# An antibody Fv against the protease Prp, swap by swap

An arginine on a helical stretch of the target, reached by both antibody chains at once, is the landmark of this site. A second arginine sits beside it, and most of the remaining surface is β-strand, rich in charged and polar side chains. The target is the ribosomal processing cysteine protease Prp from Butyrivibrio, and the binder is an antibody Fv. All structures and binding effects here are computed, and none is an experimental measurement.

Target sequence: MTNIIFYRKSGDIIGFQSKGHAGHGMRGTDVVCASVSALIINTINSIEKLTHDKFDENINDRRAIIEFQIDGAVSNESELFFKSLELGLTEIARDYPGNVSIKYRDY

Starting design: VH: QVELVQSGAEVKKPGESLKISCKGSGYGSSSATIGWVRQAPGKGLEWMGEINIVFNDIEYSPSFQGQVTISADKSISTAYLQWSSLKASDTAMYYCARLDYELYVYLYWGQGTLVTVSS VL: DIALTQPASVSGSPGQSITISCTGTSSDIEDDYEISWYQQHPGKAPKLMIYEDSKRPSGVSNRFSGSKSGNTASLTISGLQAEDEADYYCSSYDIFRSIAVFGGGTKLTVL

Binder residues carry H: or L: for the heavy or light chain, and target residues have no prefix. Numbering runs sequentially along each chain. Every candidate is made from, and compared with, the incumbent, meaning the best design so far.

## H:E102Q

In CDR-H3, H:Glu102 holds the target's Arg62 through a salt bridge and a backbone hydrogen bond. With glutamine there, the candidate is predicted to bind worse. The backbone bond survives, but the salt bridge goes, as does a hydrogen bond elsewhere from H:Ser30 to the Glu57 backbone. Glutamine has nearly the shape of glutamate, so the missing charge is the likely cause.

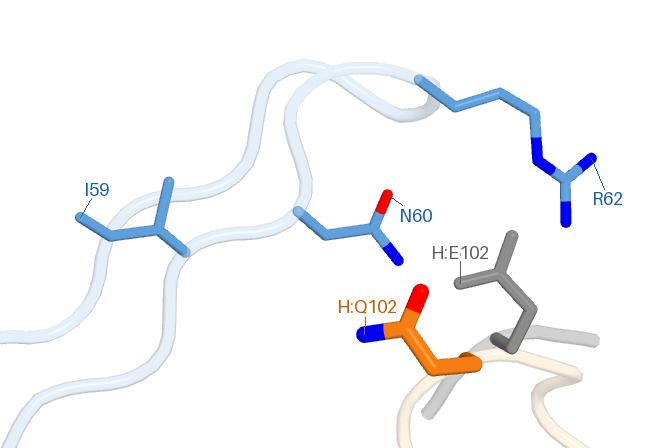
H:E102Q beside Ile59, Asn60 and Arg62, with the old side chain gray, the new one orange and target residues blue. The close-ups each come from a single predicted structure, whose polar contacts are dashed; the discussion ignores those that don't recur across predictions.

## H:E102T

Threonine now replaces the same partner of Arg62. The modelled interaction gets much weaker, and the Fv cannot be placed reliably on the target. Charge alone seems insufficient to explain this, since glutamine is neutral too and costs less. Threonine's β-branch may also disturb the loop.

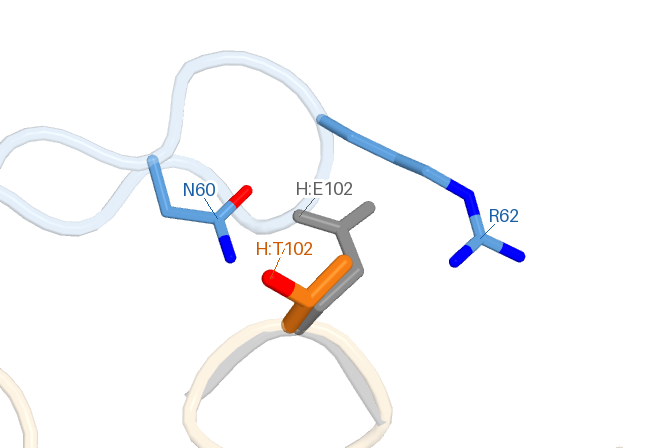
H:E102T with the target's Asn60 and Arg62.

## H:L103D

Next door, H:Leu103 makes a backbone hydrogen bond to Arg63. Swapping it for aspartate leaves predicted binding about the same, and the incumbent stays. The aspartate forms a salt bridge with Arg62, while the bond to Arg63 and the one between H:Ser30 and Glu57 disappear. Gain and losses plausibly cancel.

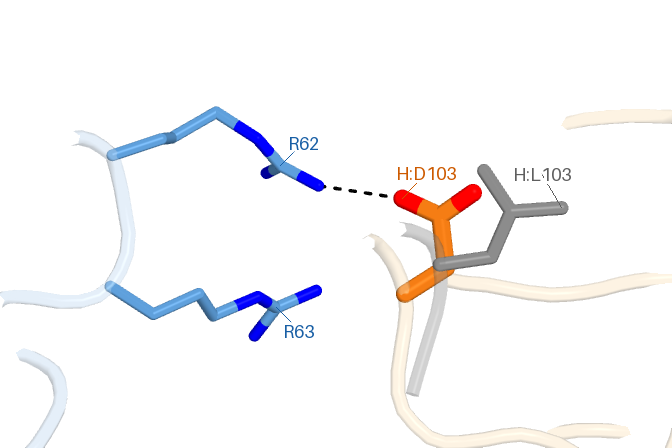
H:L103D next to Arg62 and Arg63.

## H:F55S and H:N56L

This candidate puts serine and leucine at adjacent CDR-H2 positions. H:Phe55 lies against Tyr7, Asp56, Glu57, Glu67, Phe68 and Gln69 and has a backbone hydrogen bond to Tyr107, which H:Asn56 also touches. Together the swaps are predicted to weaken binding greatly, leaving no trustworthy arrangement of the complex. Removing such a well-surrounded ring is the obvious suspect, though the pair cannot apportion blame.

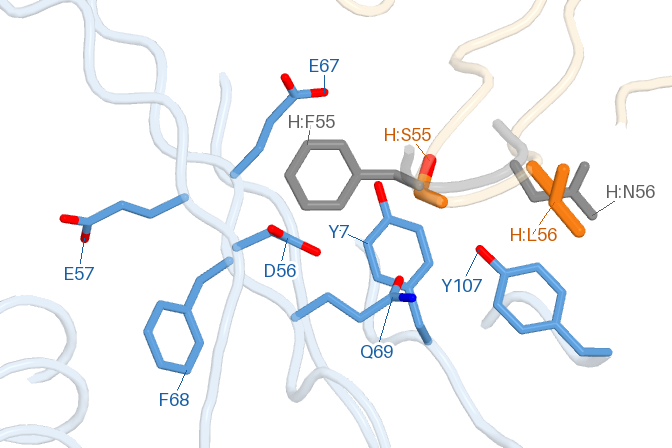
H:F55S and H:N56L laid onto the incumbent's pose, with target residues including Tyr7, Glu67 and Tyr107.

## H:F55T

Here H:Phe55 alone changes, giving up its ring against the target's strands for threonine. The candidate is predicted to bind far worse. Its placement is too uncertain to read contacts from, but a small polar side chain probably cannot cover the surface that phenylalanine does.

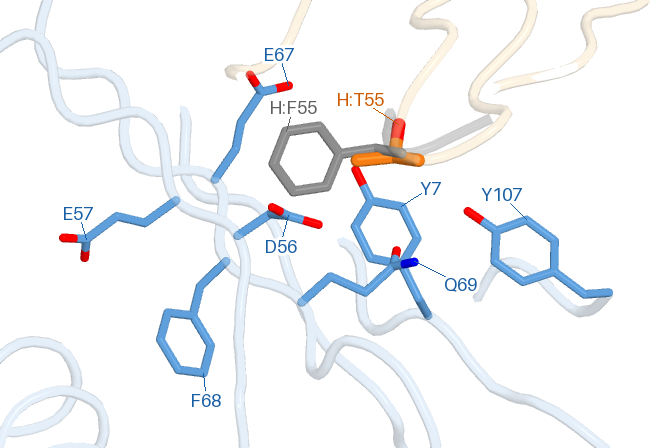
H:F55T superimposed on the incumbent's pose, near Tyr7, Asp56, Glu67 and Gln69.

## H:F55H

Histidine offers a different ring for the place H:Phe55 occupies by Asp56 and Glu67. The modelled interaction becomes much weaker, with no dependable binding geometry. Imidazole is smaller and more polar than a phenyl ring, so aromatic character by itself appears insufficient.

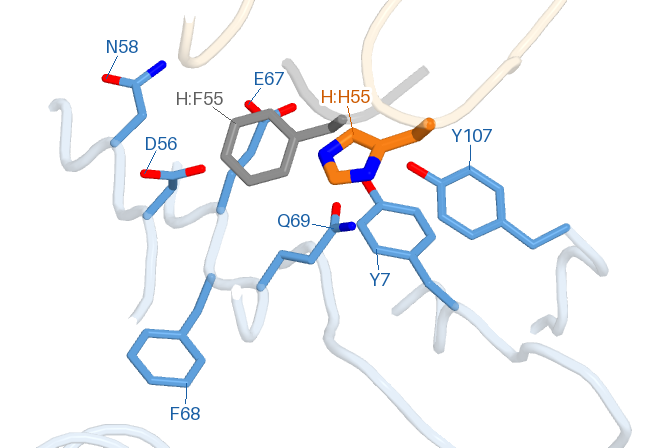
H:F55H among target residues including Asp56, Asn58, Glu67 and Gln69.

## H:F55Y

Tyrosine retains the ring that H:Phe55 lays on the strands and adds a hydroxyl at its tip. This swap is predicted to weaken binding sharply, and the complex is again poorly defined. The hydroxyl may lack room, or may be buried without a partner; there are no reliable contacts to decide between these.

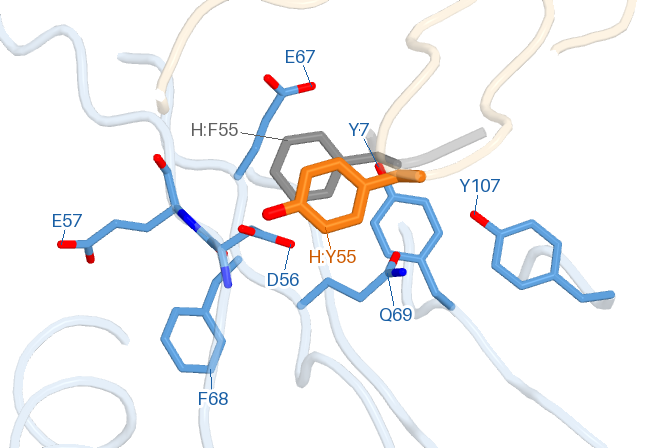
H:F55Y placed on the incumbent's pose, near Tyr7, Glu57, Phe68 and Gln69.

## H:F55R and H:Y104F

Arginine replaces H:Phe55 beside the acidic Asp56, Glu57 and Glu67, while phenylalanine replaces H:Tyr104, which rests on Arg63 and Ile65. The candidate is predicted to bind much worse and has no convincing docked position. The single swaps at H:55 suggest that losing the phenyl ring is enough to do this, even with acids nearby for an arginine. The effect of H:Y104F itself remains unknown.

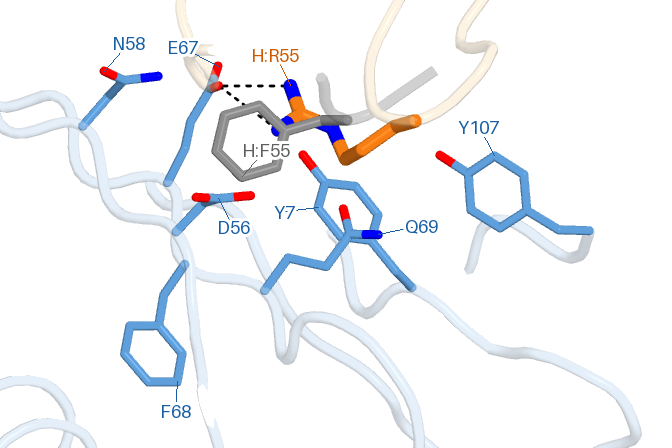
H:F55R with surrounding target residues, including Tyr7, Asp56 and Glu67.

## H:Y101F and L:F96I

H:Tyr101, which becomes phenylalanine, leans on Asn58, hydrogen-bonds to Glu67 and makes a backbone bond to Asn60. In CDR-L3, L:Phe96, which becomes isoleucine, lies against Lys19 and Gly20. The modelled interaction gets stronger, and both swaps pass into a new incumbent.

H:Phe101 loses the bond to Glu67 but keeps the backbone bond, and its ring nestles against Asn58, Ile59, Asn60 and Ile65. L:Ile96 touches Asn3 and Lys19. Closer nonpolar fit at either position could be responsible, and neither can be credited alone.

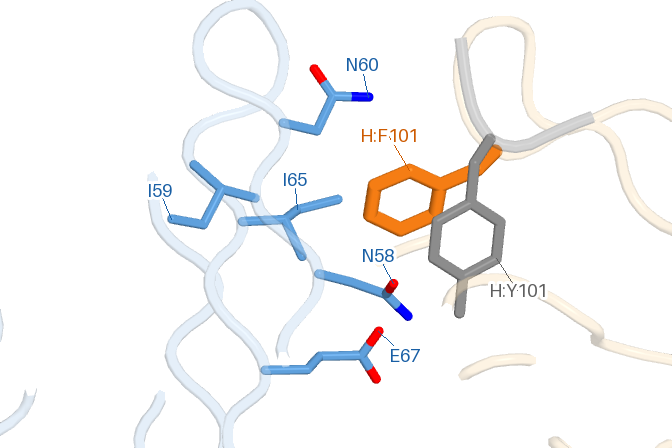
H:Y101F with Asn58, Ile59, Asn60, Ile65 and Glu67.

## L:E34L

L:Glu34 in CDR-L1 forms a salt bridge with Arg63. Leucine in its place is predicted to weaken binding. It only grazes Arg63, and the heavy chain also loses the H:Glu102 salt bridge to Arg62 and the H:Leu103 backbone bond to Arg63. The glutamate may therefore help hold the arginine pair where CDR-H3 can reach it.

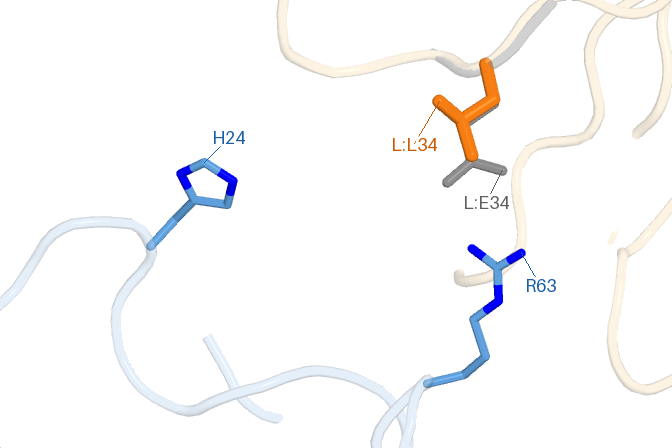
L:E34L near His24 and Arg63.

## L:E52Y

From CDR-L2, L:Glu52 pairs its charge with both Arg62 and Arg63. The candidate carrying tyrosine here is predicted to bind worse. Tyrosine lies against Arg63 and hydrogen-bonds to it, but the ion pairs are gone. So are the H:Glu102 backbone bond to Arg62 and the salt bridge from framework residue H:Lys74 to Asp71. A neutral contact seems a poor substitute for a carboxylate between these arginines.

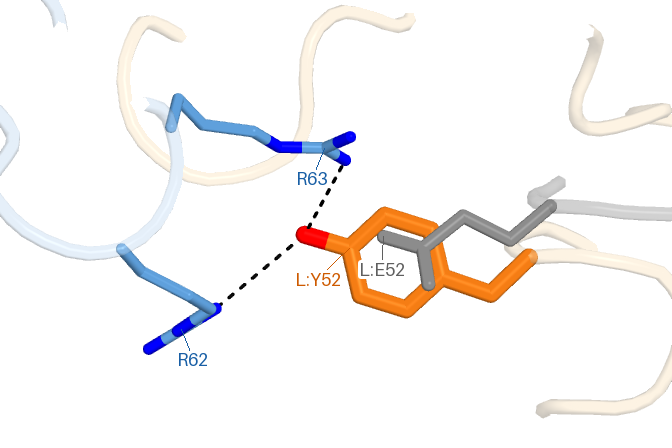
L:E52Y alongside Arg62 and Arg63.

## H:E102A and L:I95Y

Alanine replaces H:Glu102, the partner of Arg62. Tyrosine replaces L:Ile95, which touches Arg63 and Ile65 and has a backbone hydrogen bond to Lys19. The modelled interaction gets weaker.

L:Tyr95 reproduces the isoleucine's contacts, whereas H:Ala102 merely brushes Asn60, Arg62 and Arg63, and H:Leu103 loses its bond to Arg63. The missing acid is the likelier cause, although the swaps are not separated. Alanine is tolerated better here than threonine was, which hints that threonine's problem goes beyond short reach.

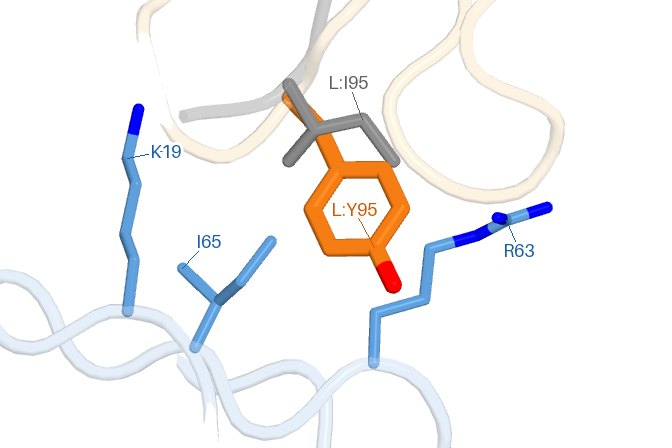
L:I95Y with Lys19, Arg63 and Ile65.

## H:G28T

H:Gly28 in CDR-H1 makes no lasting contact with the target. Changing it to threonine is predicted to strengthen binding, and this candidate becomes the incumbent. Threonine makes no lasting contact either, and H:Phe55 stops touching Phe68, so the contacts do not explain the gain. One possibility is that replacing a flexible glycine steadies the loop.

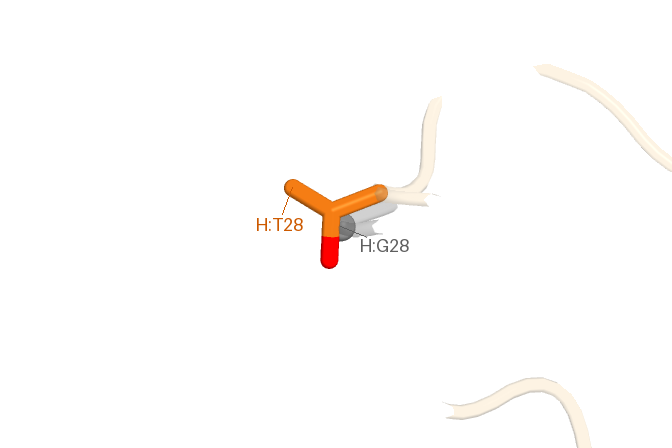
H:G28T, with no target residue close enough to draw.

## H:V54R and H:F55H

Arginine replaces H:Val54, which sits on Asp56. Histidine replaces H:Phe55, which in this incumbent touches Asp56, Glu57, Asn58, Glu67 and Gln69 and keeps its backbone bond to Tyr107. The candidate is predicted to bind far worse, with no well-defined complex. This echoes H:F55H alone, and an arginine near Asp56 apparently cannot compensate.

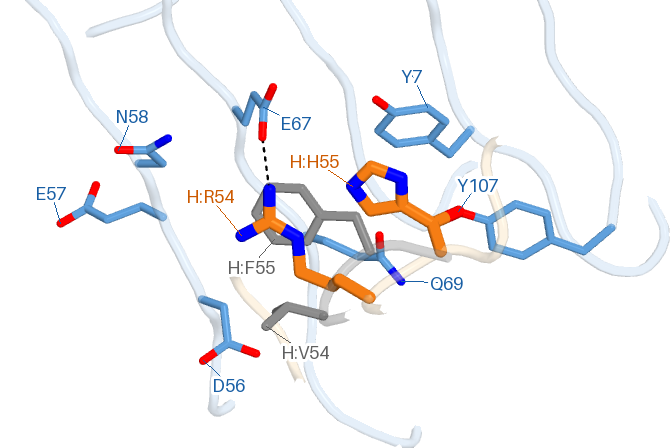
H:V54R and H:F55H amid target residues including Asp56, Glu57, Asn58 and Glu67.

## H:D57H

H:Asp57 in CDR-H2 hydrogen-bonds to Tyr7 and Gln17 and rests against Arg105 in a salt bridge, but it also lies close to the like charge of Glu67. With histidine there, the Fv is predicted to bind better, and the swap is kept.

H:His57 hydrogen-bonds to Tyr7 and Gln69 and sits against Tyr7 and Tyr107, while H:Phe55 gains a backbone bond to Gln69. Relief of the repulsion, together with the new ring contacts, probably outweighs the lost salt bridge.

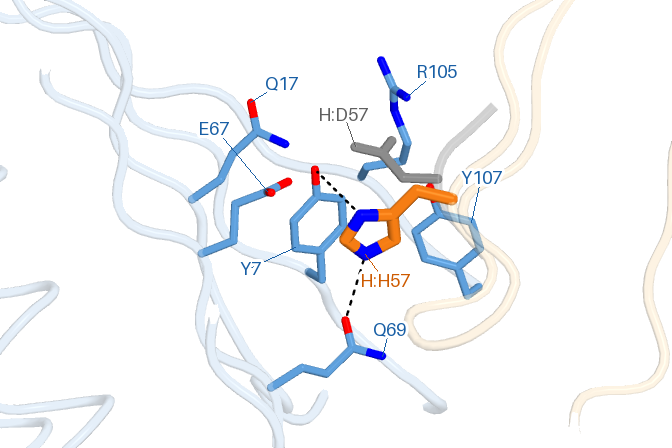
H:D57H with Tyr7, Gln17, Glu67, Gln69, Arg105 and Tyr107.

## H:F101M and L:S98W

Methionine replaces H:Phe101, which now rests on Asn58 and keeps its backbone bond to Asn60. Tryptophan replaces L:Ser98, a CDR-L3 residue hydrogen-bonded to Lys19. The modelled interaction gets much weaker, so the incumbent stands.

H:Met101 retains only the backbone bond. L:Trp98 lies along Lys19 and hydrogen-bonds to Gln17 instead, and H:His57 loses its bond to Tyr7. Lost ring packing, crowding by the indole, or both could account for the drop.

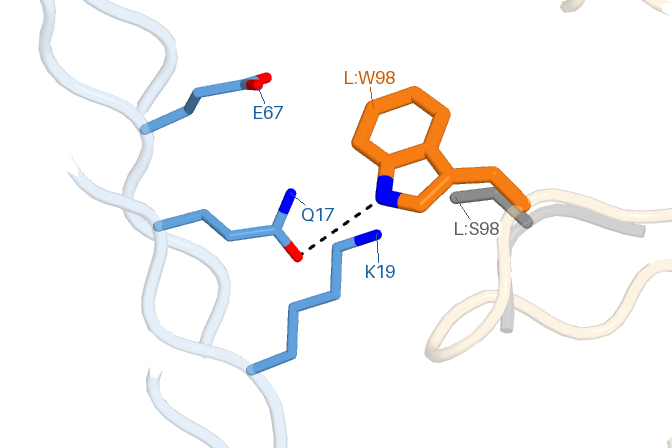
L:S98W near Gln17, Lys19 and Glu67.

## The design with H:G28T, H:D57H, H:Y101F and L:F96I

The best design overall carries these four swaps. It is predicted to bind far better than the start, and its interface is modelled with confidence.

Final sequence: VH: QVELVQSGAEVKKPGESLKISCKGSGYTSSSATIGWVRQAPGKGLEWMGEINIVFNHIEYSPSFQGQVTISADKSISTAYLQWSSLKASDTAMYYCARLDFELYVYLYWGQGTLVTVSS VL: DIALTQPASVSGSPGQSITISCTGTSSDIEDDYEISWYQQHPGKAPKLMIYEDSKRPSGVSNRFSGSKSGNTASLTISGLQAEDEADYYCSSYDIIRSIAVFGGGTKLTVL

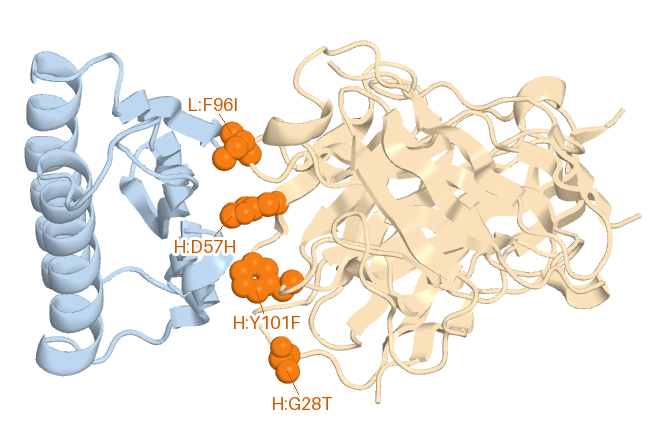
The whole complex, with the target pale blue, the binder pale orange and the side chains that differ from the start as orange spheres.

## What Prp wants from a binder

The predictions favor acids around Arg62 and Arg63, supplied by H:Glu102, L:Glu34 and L:Glu52. Every neutral replacement tried there weakens predicted binding, while an extra acid at H:103 adds nothing overall.

On the strands, they favor phenylalanine at H:55, where even tyrosine is costly, and histidine over aspartate at H:57, near Glu67. H:Phe101 and L:Ile96 are favored as a pair, and threonine is preferred to glycine at H:28 for reasons the contacts leave open. The modelled interface also uses H:Tyr104 and L:Ile95 against Arg63 and Ile65, plus salt bridges from H:Glu59 to Arg105 and from H:Lys74 to Asp56 and Asp71, though no candidate tests these individually.

On these predictions, the changes to avoid are smaller, more polar or charged side chains at H:55, loss of negative charge around the arginines, especially through threonine at H:102, and methionine at H:101 combined with tryptophan at L:98.